Shaping a nanobody against a DUF1858 domain-containing protein

This site poses a problem of mixed chemistry: aromatic and aliphatic side chains that favor burial lie beside acidic ones that favor water. The target is a DUF1858 domain-containing protein from the Parcubacteria group, and the binder is a nanobody. All structures and binding effects here, however believable, are computed rather than measured.

Target sequence: MTIKKSKLKNKITKDMLLGNIAQQYPEVGEFLKEAYGLQCIGCFANVIDSFEAGMRVHGYKDKDITMALKLVNALL

Starting nanobody: QVQLQESGGGLVQPGGSLRLSCAASGSTSGIRAIGWYRQVPGKERELVATILRSGRAFFADSARGRFTISRGNAKNTVYLQMNNLKPEDTAVYYCWSLWVTGGAYDTWGQGTQVTVSS

Predicted structure:
């Protein structure tokens, strides 16, 4: 399924796991930790949380999640 | 609340340089990131550069290698040094801050025009 592989390579989506994002894009992981306070990105519990779910656990709402996605994709 | 005041925009020839300044005031202790977006008419604002409290800087591809971002002595002022400017850098540049307390809030300056033209 080549299309899904290309999408994951080129863009961060709200459904992607935070643990995988931090592994693939270490600078994005650091940005999220420091700017958004996502302190548990490196924790095993955060490996299973999607970007959206992890943001919601930290109290962020739809507007915040949309803004954060835009920011991290601009860093790629 | 945080207030942002930009300065330093203007007209410059291709290959020239400009330094933009952004002074933050108000509840600045909650600021997690300060940076710059730019907007060409008819397009969405795009990130140019941002700097975190630690001093770590992040750049969009278009800015990498030509622009630098730094914090001033007062630490509530952020500078964008733009070198080797090109016509495609022409835009309104907005200072932007990410302020976090119980949620994420952004604040925008009024914008400063940068025009790169012969």
């Amino acid at each position: 399924m080549t299309i899904k592989k290309s999408k994951l390579k080129n863009k961060i989506t709200k459904d992607m796991l935070l643990g995988n994002i931090a592994q693939q894009y270490p600078e994005v992981g650091e940005f999220l930790k420091e700017a958004y306070g996502l302190q548990c990105i490196g924790c095993f519990a955060n490996v299973i949380d999607s970007f959206e779910a992890g943001m919601r656990v930290h109290g962020y709402k739809d507007k915040d999640i949309t803004m954060a996605l835009k920011l991290v994709n601009a860093l790629l | 609340q945080v207030q942002l005041q930009e300065s330093g925009g203007g007209l410059v020839q291709p290959g020239g340089s400009l330094r933009l300044s952004c002074a933050a005031s108000g509840s600045t202790s909650g600021i997690r990131a300060i940076g710059w977006y730019r907007q060409v008419p008819g397009k969405e604002r795009e990130l140019v550069a941002t700097i975190l409290r630690s001093g770590r800087a992040f750049f969009a591809d278009s800015a990498r290698g030509r622009f630098t971002i730094s914090r001033g002595n007062a630490k509530n002022t952020v500078y964008l040094q733009m070198n080797n400017l090109k016509p495609e850098d022409t835009a309104v540049y907005y200072c932007w801050s990410l302020w976090v307390t119980g949620g994420a809030y952004d604040t925008w300056g009024q914008g400063t025009q940068v025009t790169v033209s012969s």

Numbering is sequential along each chain, not by an antibody scheme. Substitutions are always in the binder, and each variant is made from and compared with the template, the best design so far.

1. Problem: Binder Ser54 in CDR2 hydrogen-bonds to target Glu34, while Phe59 grazes target Ala74. What does p.Ser54Glu+p.Phe59Met do? Solution: It is expected to reduce affinity. Glu54 puts negative charge beside Glu34, and Met59 makes no lasting contact. Repulsion probably outweighs a new salt bridge from binder Arg56 to Glu34, though neither substitution is tested alone.

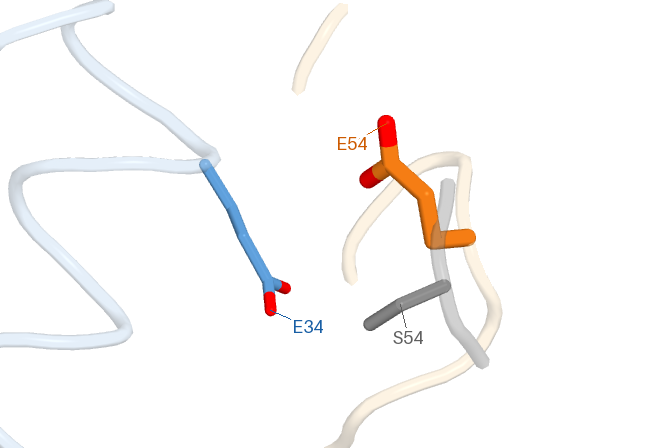
Close-up of p.Ser54Glu near target Glu34, with the old side chain gray, the new one orange and target residues blue. Dashes in these pictures mark polar contacts in a single prediction; the text goes by what most predictions agree on, which may be fewer bonds.

2. Problem: Binder Phe58 in CDR2 rests against target Glu27, Phe31 and Leu75. How does p.Phe58Leu compare? Solution: It ranks about level and is not kept. Leucine reaches the same residues, suggesting that the ring is dispensable. Binder Arg64 gains a hydrogen bond to the target Leu75 backbone, while Ser54 loses its backbone bond to target Glu34.

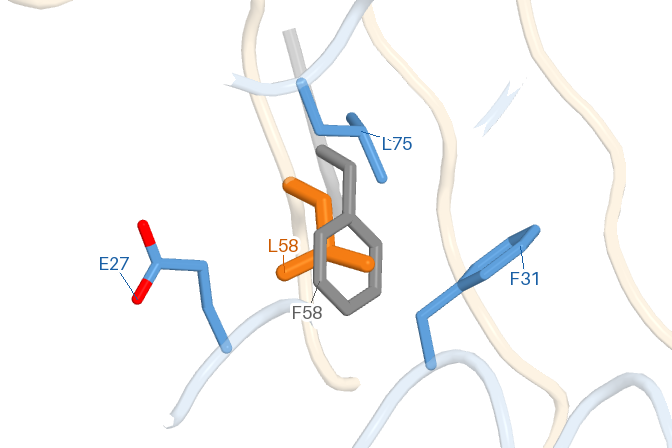
p.Phe58Leu with target Glu27, Phe31 and Leu75.

3. Problem: Binder Leu52 in CDR2 lies against target Phe31 and Glu34. What follows from p.Leu52Glu? Solution: The predicted loss is large, and no reliable binding arrangement emerges. A carboxylate is probably ill suited between an aromatic ring and another acid.

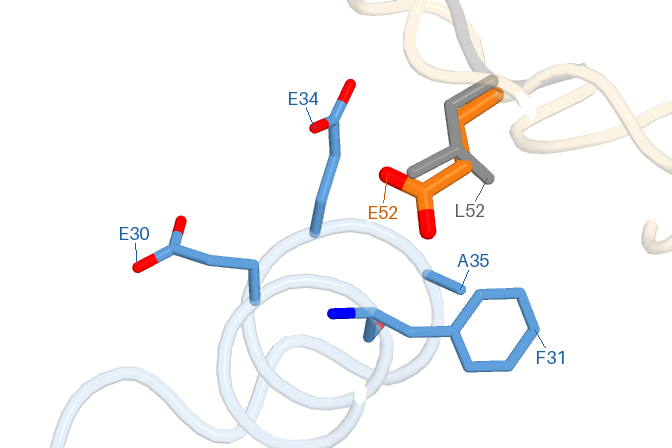
p.Leu52Glu overlaid on the template complex, with target Glu30, Phe31, Glu34 and Ala35.

4. Problem: Binder Arg32 in CDR1 touches target Ala35 and hydrogen-bonds to the backbone of target Glu34. Does p.Arg32Lys matter? Solution: Predicted affinity hardly moves, so the template stays. Lysine keeps the Ala35 contact without the hydrogen bond, which may be inessential or offset by a new backbone bond from binder Ala104 to target Asp64.

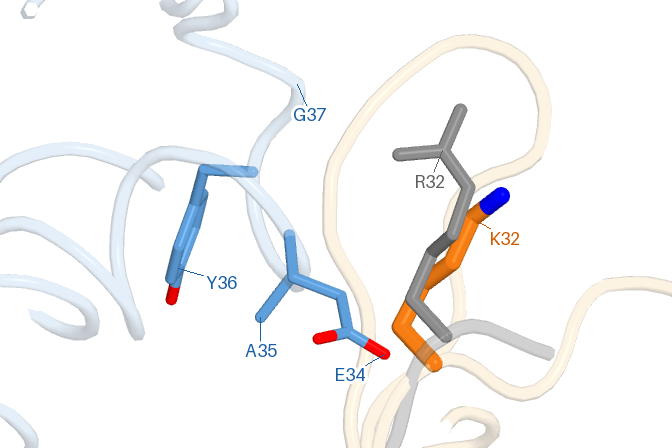
p.Arg32Lys with target Glu34, Ala35, Tyr36 and Gly37.

5. Problem: With Arg32 again meeting target Glu34 and Ala35, what about p.Arg32His? Solution: This variant scores below the template and cannot be placed with confidence. A stiff ring may fit this spot less readily than a flexible chain.

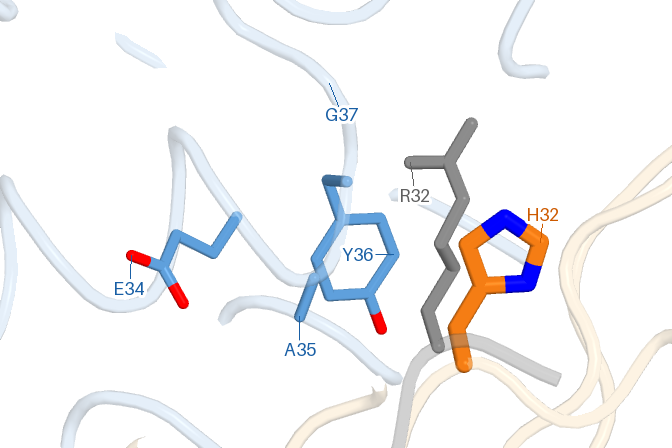
p.Arg32His with target Glu34, Ala35, Tyr36 and Gly37.

6. Problem: Binder Arg56 in CDR2 leans on target Glu30. What is the effect of p.Arg56Leu? Solution: It is expected to enhance affinity and becomes the template. Leucine only brushes Glu30, but binder Arg32 now hydrogen-bonds to the target Ala35 backbone, and the Ala104 backbone to target Asp64. Some packing by binder Leu98 and Ala104 is lost. Arginine had no salt bridge in the template, so its charge may have contributed little.

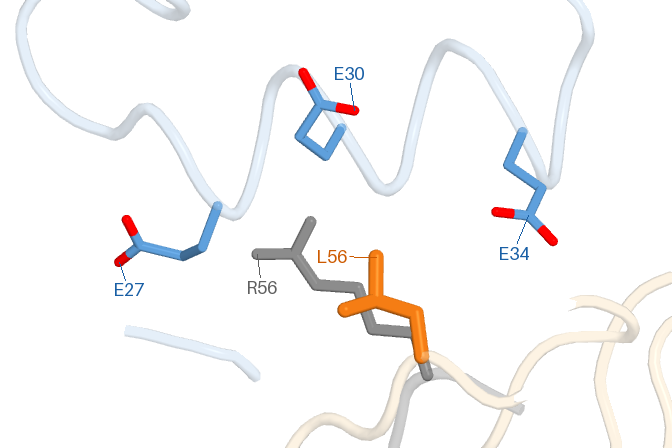
p.Arg56Leu with target Glu27, Glu30 and Glu34.

7. Problem: In CDR3, binder Gly103 skims target Tyr60 and Asp64, and Asp106 contacts target Met67. How does p.Gly103Asp+p.Asp106Asn fare? Solution: It ranks far lower, with no dependable model of the complex. An acid near Asp64 could be repelled, but the two effects cannot be separated.

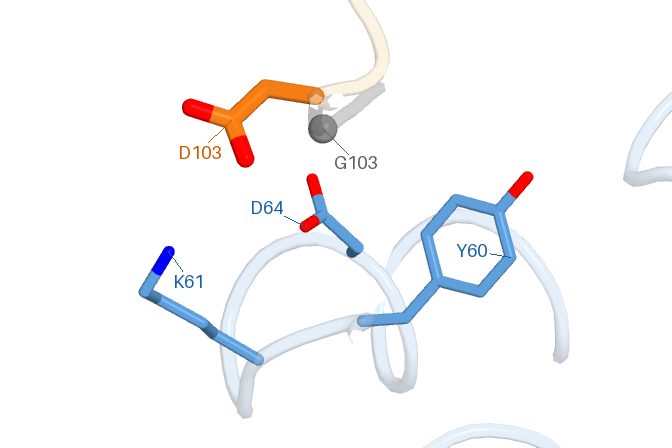
p.Gly103Asp with target Tyr60, Lys61 and Asp64.

8. Problem: What does p.Gly103Leu do alone, at that glycine close to target Tyr60 and Asp64? Solution: The variant is predicted to bind more weakly. Leucine makes only glancing contact with target Gly59, Tyr60, Lys61 and Asp64, although binder Leu98 and Ala104 recover some packing. The loop may need glycine's small size or flexibility.

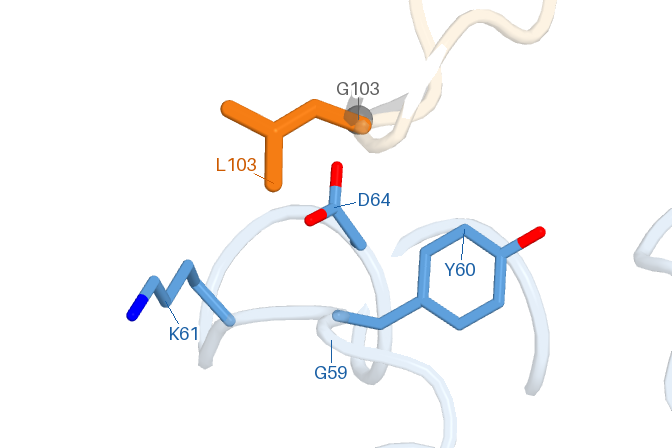
p.Gly103Leu with target Gly59, Tyr60, Lys61 and Asp64.

9. Problem: Binder Arg32 touches target Ala35 and bonds to its backbone, while Val100 in CDR3 meets target Tyr60. What comes of p.Arg32Met+p.Val100Leu? Solution: A large predicted loss follows, and the binder's placement is uncertain. Methionine cannot donate that hydrogen bond and leucine adds bulk; either could contribute.

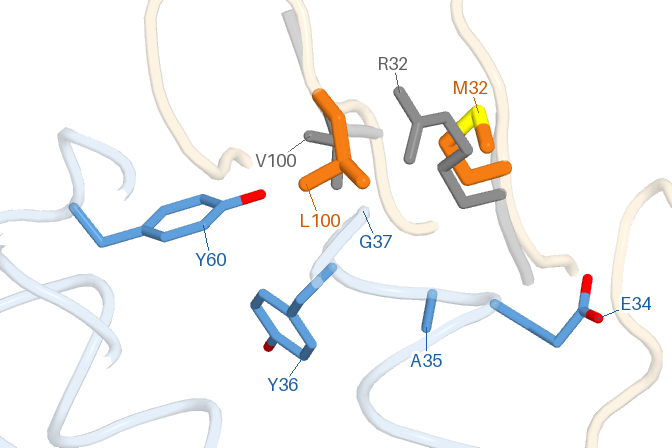
p.Arg32Met+p.Val100Leu with target Glu34, Ala35, Tyr36 and Tyr60.

10. Problem: Binder Leu52 covers target Phe31 and Glu34, and Phe58 covers target Glu27, Phe31 and Leu75. What does p.Leu52Tyr+p.Phe58Leu do? Solution: It scores far below the template. The binder shifts: Tyr52 retains both neighbors, but Leu58 misses Phe31, and contacts are traded across the interface. Since Leu58 alone was tolerated earlier, the bulky tyrosine is the likelier cause.

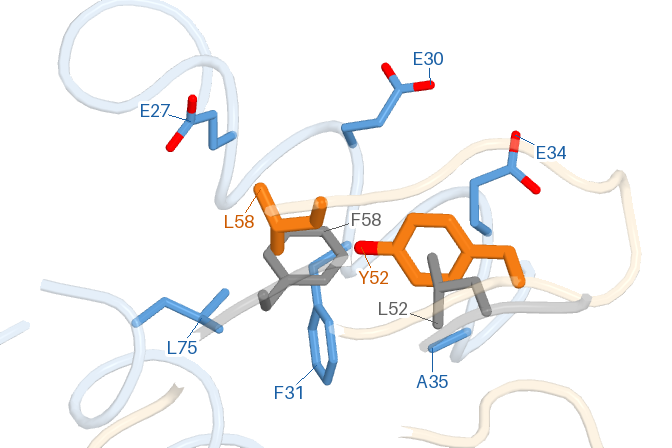
p.Leu52Tyr+p.Phe58Leu with target Glu27, Phe31, Glu34 and Leu75.

11. Problem: Binder Thr50 in CDR2 just reaches target Phe31 and Leu75. How does p.Thr50Trp compare? Solution: Expected affinity is essentially unchanged, and the template stays. Tryptophan settles against target Phe31, Leu71 and Leu75, but binder Ser54 loses its backbone bond to target Glu34, and Ala104 its packing against target Asp64. These changes may cancel.

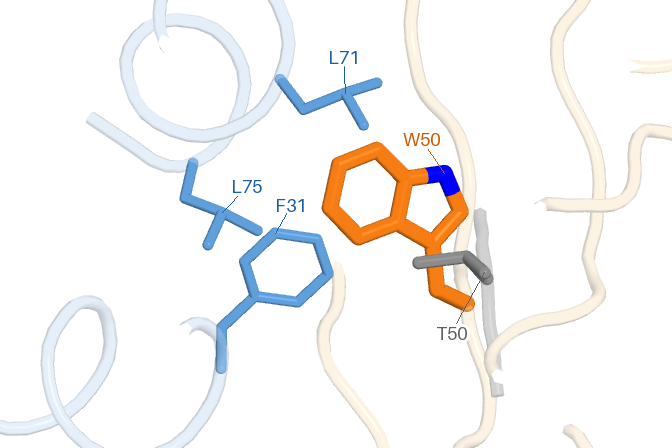
p.Thr50Trp with target Phe31, Leu71 and Leu75.

12. Problem: In CDR3, binder Tyr105 grazes target Met67, and Asp106 sits against it. What results from p.Tyr105Asn+p.Asp106Glu? Solution: The pair brings a predicted gain and is carried forward. Both positions keep their previous contact with Met67, so the contacts do not explain the result, and neither substitution can be credited alone.

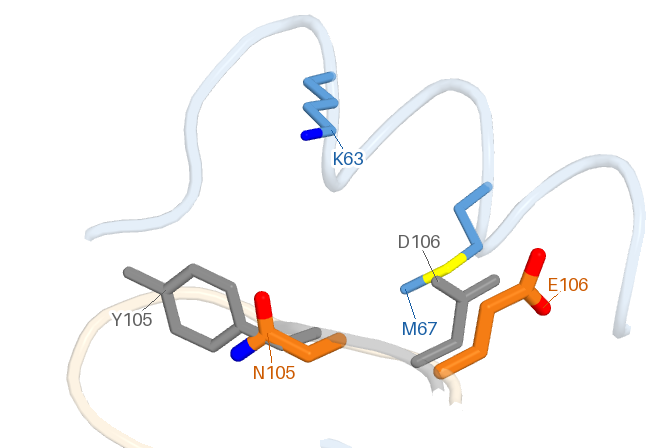
p.Tyr105Asn+p.Asp106Glu with target Lys63 and Met67.

13. Problem: Binder Leu98 in CDR3 presses against target Tyr36. What happens with p.Leu98Thr? Solution: It is expected to reduce affinity sharply, and no credible docking results. Shorter and more polar, threonine probably cannot replace leucine's hydrophobic contact with the ring.

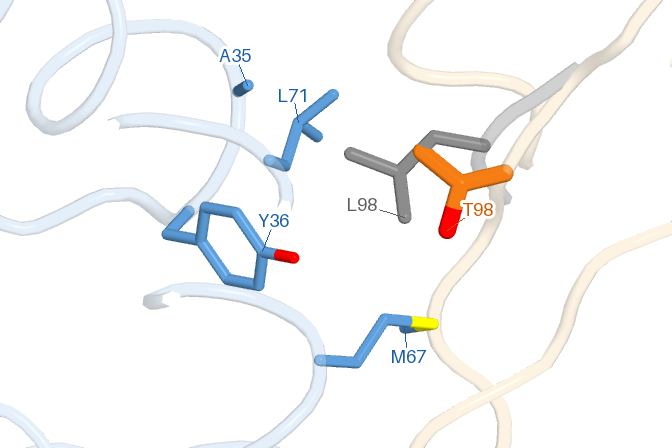
p.Leu98Thr overlaid on the template complex, with target Ala35, Tyr36, Met67 and Leu71.

14. Problem: Binder Ser54 hydrogen-bonds to target Glu34, and Leu56 brushes target Glu30. How does p.Ser54Asp+p.Leu56Ser fare? Solution: It is predicted to bind much more weakly. Asp54 lies against the like-charged Glu34, and Ser56 has no persistent partner. As with Glu54, repulsion is plausible, though removing the leucine may also cost something.

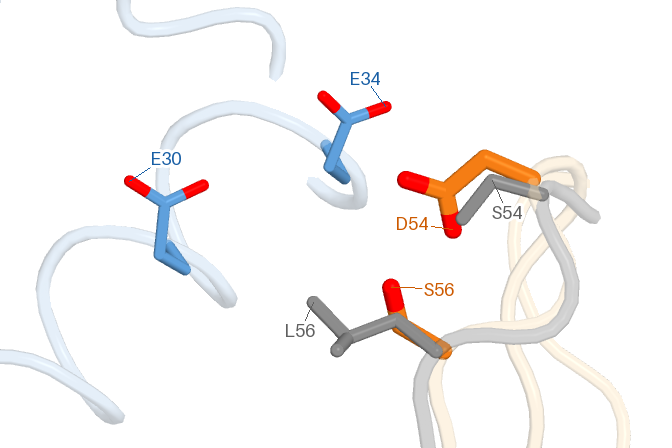
p.Ser54Asp+p.Leu56Ser with target Glu30 and Glu34.

15. Problem: Binder Leu98 contacts target Tyr36, whereas Gly102 in the same loop has no regular contact. What does p.Leu98Lys+p.Gly102Lys do? Solution: It ranks far lower, leaving the binding geometry unresolved. Charge at position 98 may disrupt hydrophobic packing, consistent with the threonine result, but Lys102 could share responsibility.

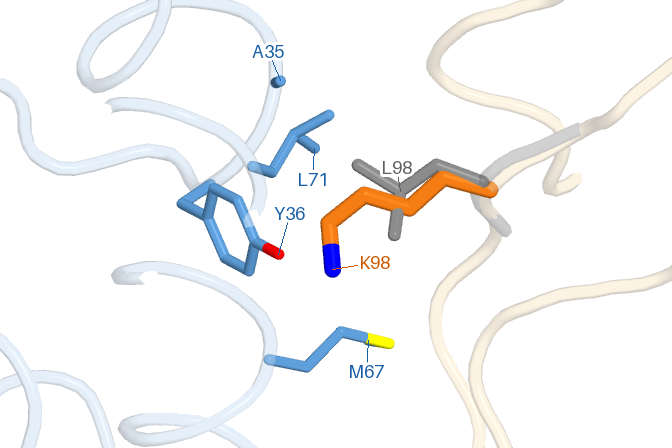
p.Leu98Lys overlaid on the template complex, with target Ala35, Tyr36, Met67 and Leu71.

16. Problem: Binder Leu52 still meets target Phe31 and Glu34. How does p.Leu52Glu behave on the present template? Solution: Again there is a large predicted loss and no trustworthy placement. The substitutions kept since then evidently do not offset the likely cost of an acid here.

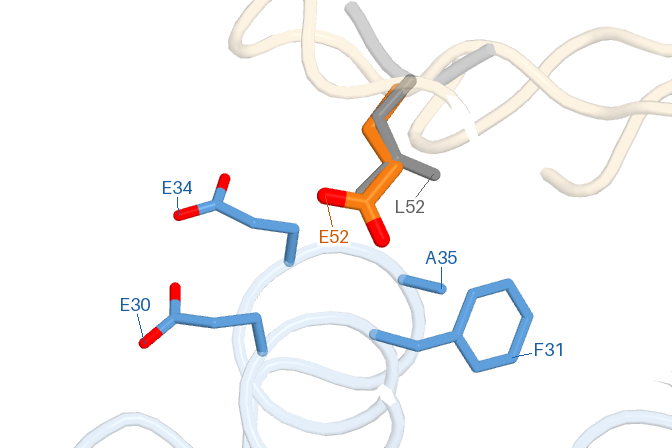
p.Leu52Glu with target Glu30, Phe31, Glu34 and Ala35.

17. Problem: Binder Phe58 still rests on target Glu27, Phe31 and Leu75. What does p.Phe58Leu do on this template? Solution: It scores above the template and replaces it. Leucine keeps those contacts, binder Thr50 now packs against Leu75, and binder Arg64 hydrogen-bonds to the target Leu76 backbone. The smaller side chain may let its neighbors approach; its earlier neutral result suggests that context matters.

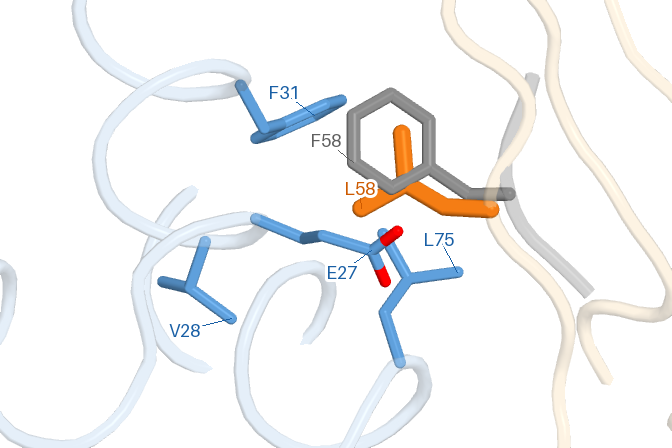
p.Phe58Leu with target Glu27, Val28, Phe31 and Leu75.

18. Problem: Binder Arg32 contacts target Ala35 and bonds to its backbone. What does p.Arg32Asn change? Solution: The ranking is about the same, and arginine stays. Asparagine makes both interactions, suggesting that positive charge is unnecessary here.

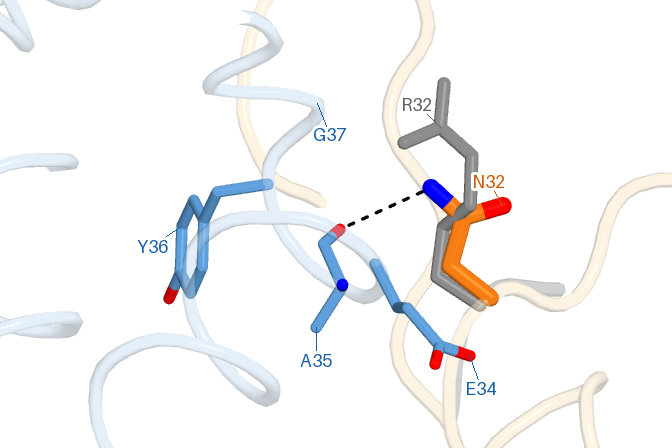
p.Arg32Asn with target Glu34, Ala35, Tyr36 and Gly37.

19. Problem: In CDR1, binder Gly30 has no stable target contact, while Arg32 engages target Ala35. What about p.Gly30Ile+p.Arg32Asn? Solution: No clear change in affinity is predicted, and the template stands. Asn32 preserves the Ala35 interactions, and binder Leu98 also reaches Ala35. Ile30 finds no partner, which probably explains why it adds nothing.

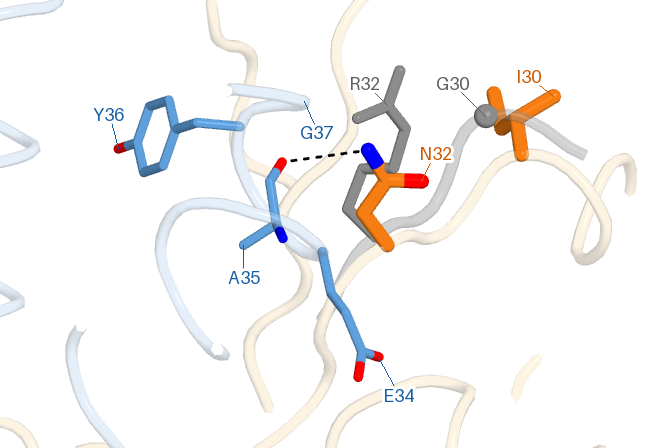
p.Gly30Ile+p.Arg32Asn with target Glu34, Ala35, Tyr36 and Gly37.

The best design is variant 17, carrying p.Arg56Leu+p.Phe58Leu+p.Tyr105Asn+p.Asp106Glu. It ranks far higher than the starting nanobody, with moderate confidence in its predicted interface.

Final nanobody: QVQLQESGGGLVQPGGSLRLSCAASGSTSGIRAIGWYRQVPGKERELVATILRSGLALFADSARGRFTISRGNAKNTVYLQMNNLKPEDTAVYYCWSLWVTGGANETWGQGTQVTVSS

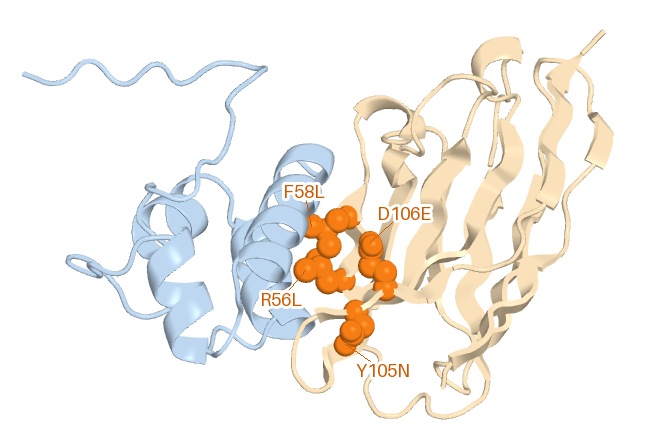
The final complex, with the target pale blue, the binder pale orange and side chains that differ from the start as orange spheres.

The predictions favor moderately sized hydrophobic side chains over the target's helices: binder Leu52 and Leu58 at target Phe31, and Leu98 at target Tyr36. Binder Leu47 and Thr50 cover target Leu75, and Trp96 meets target Leu71. Leucine is preferred to arginine at binder position 56, and Asn105 with Glu106 is favored as a pair near target Met67.

Around this core, the models favor neutral Ser54 beside target Glu34, accept arginine, lysine or asparagine at binder position 32, and place binder Arg64 against the target's terminal backbone. They argue against glutamate at binder position 52, threonine at 98, histidine at 32 and leucine at 103. Less certainly, because the evidence comes from paired substitutions, they also disfavor acids at 54 and 103, tyrosine at 52 and lysine at 98.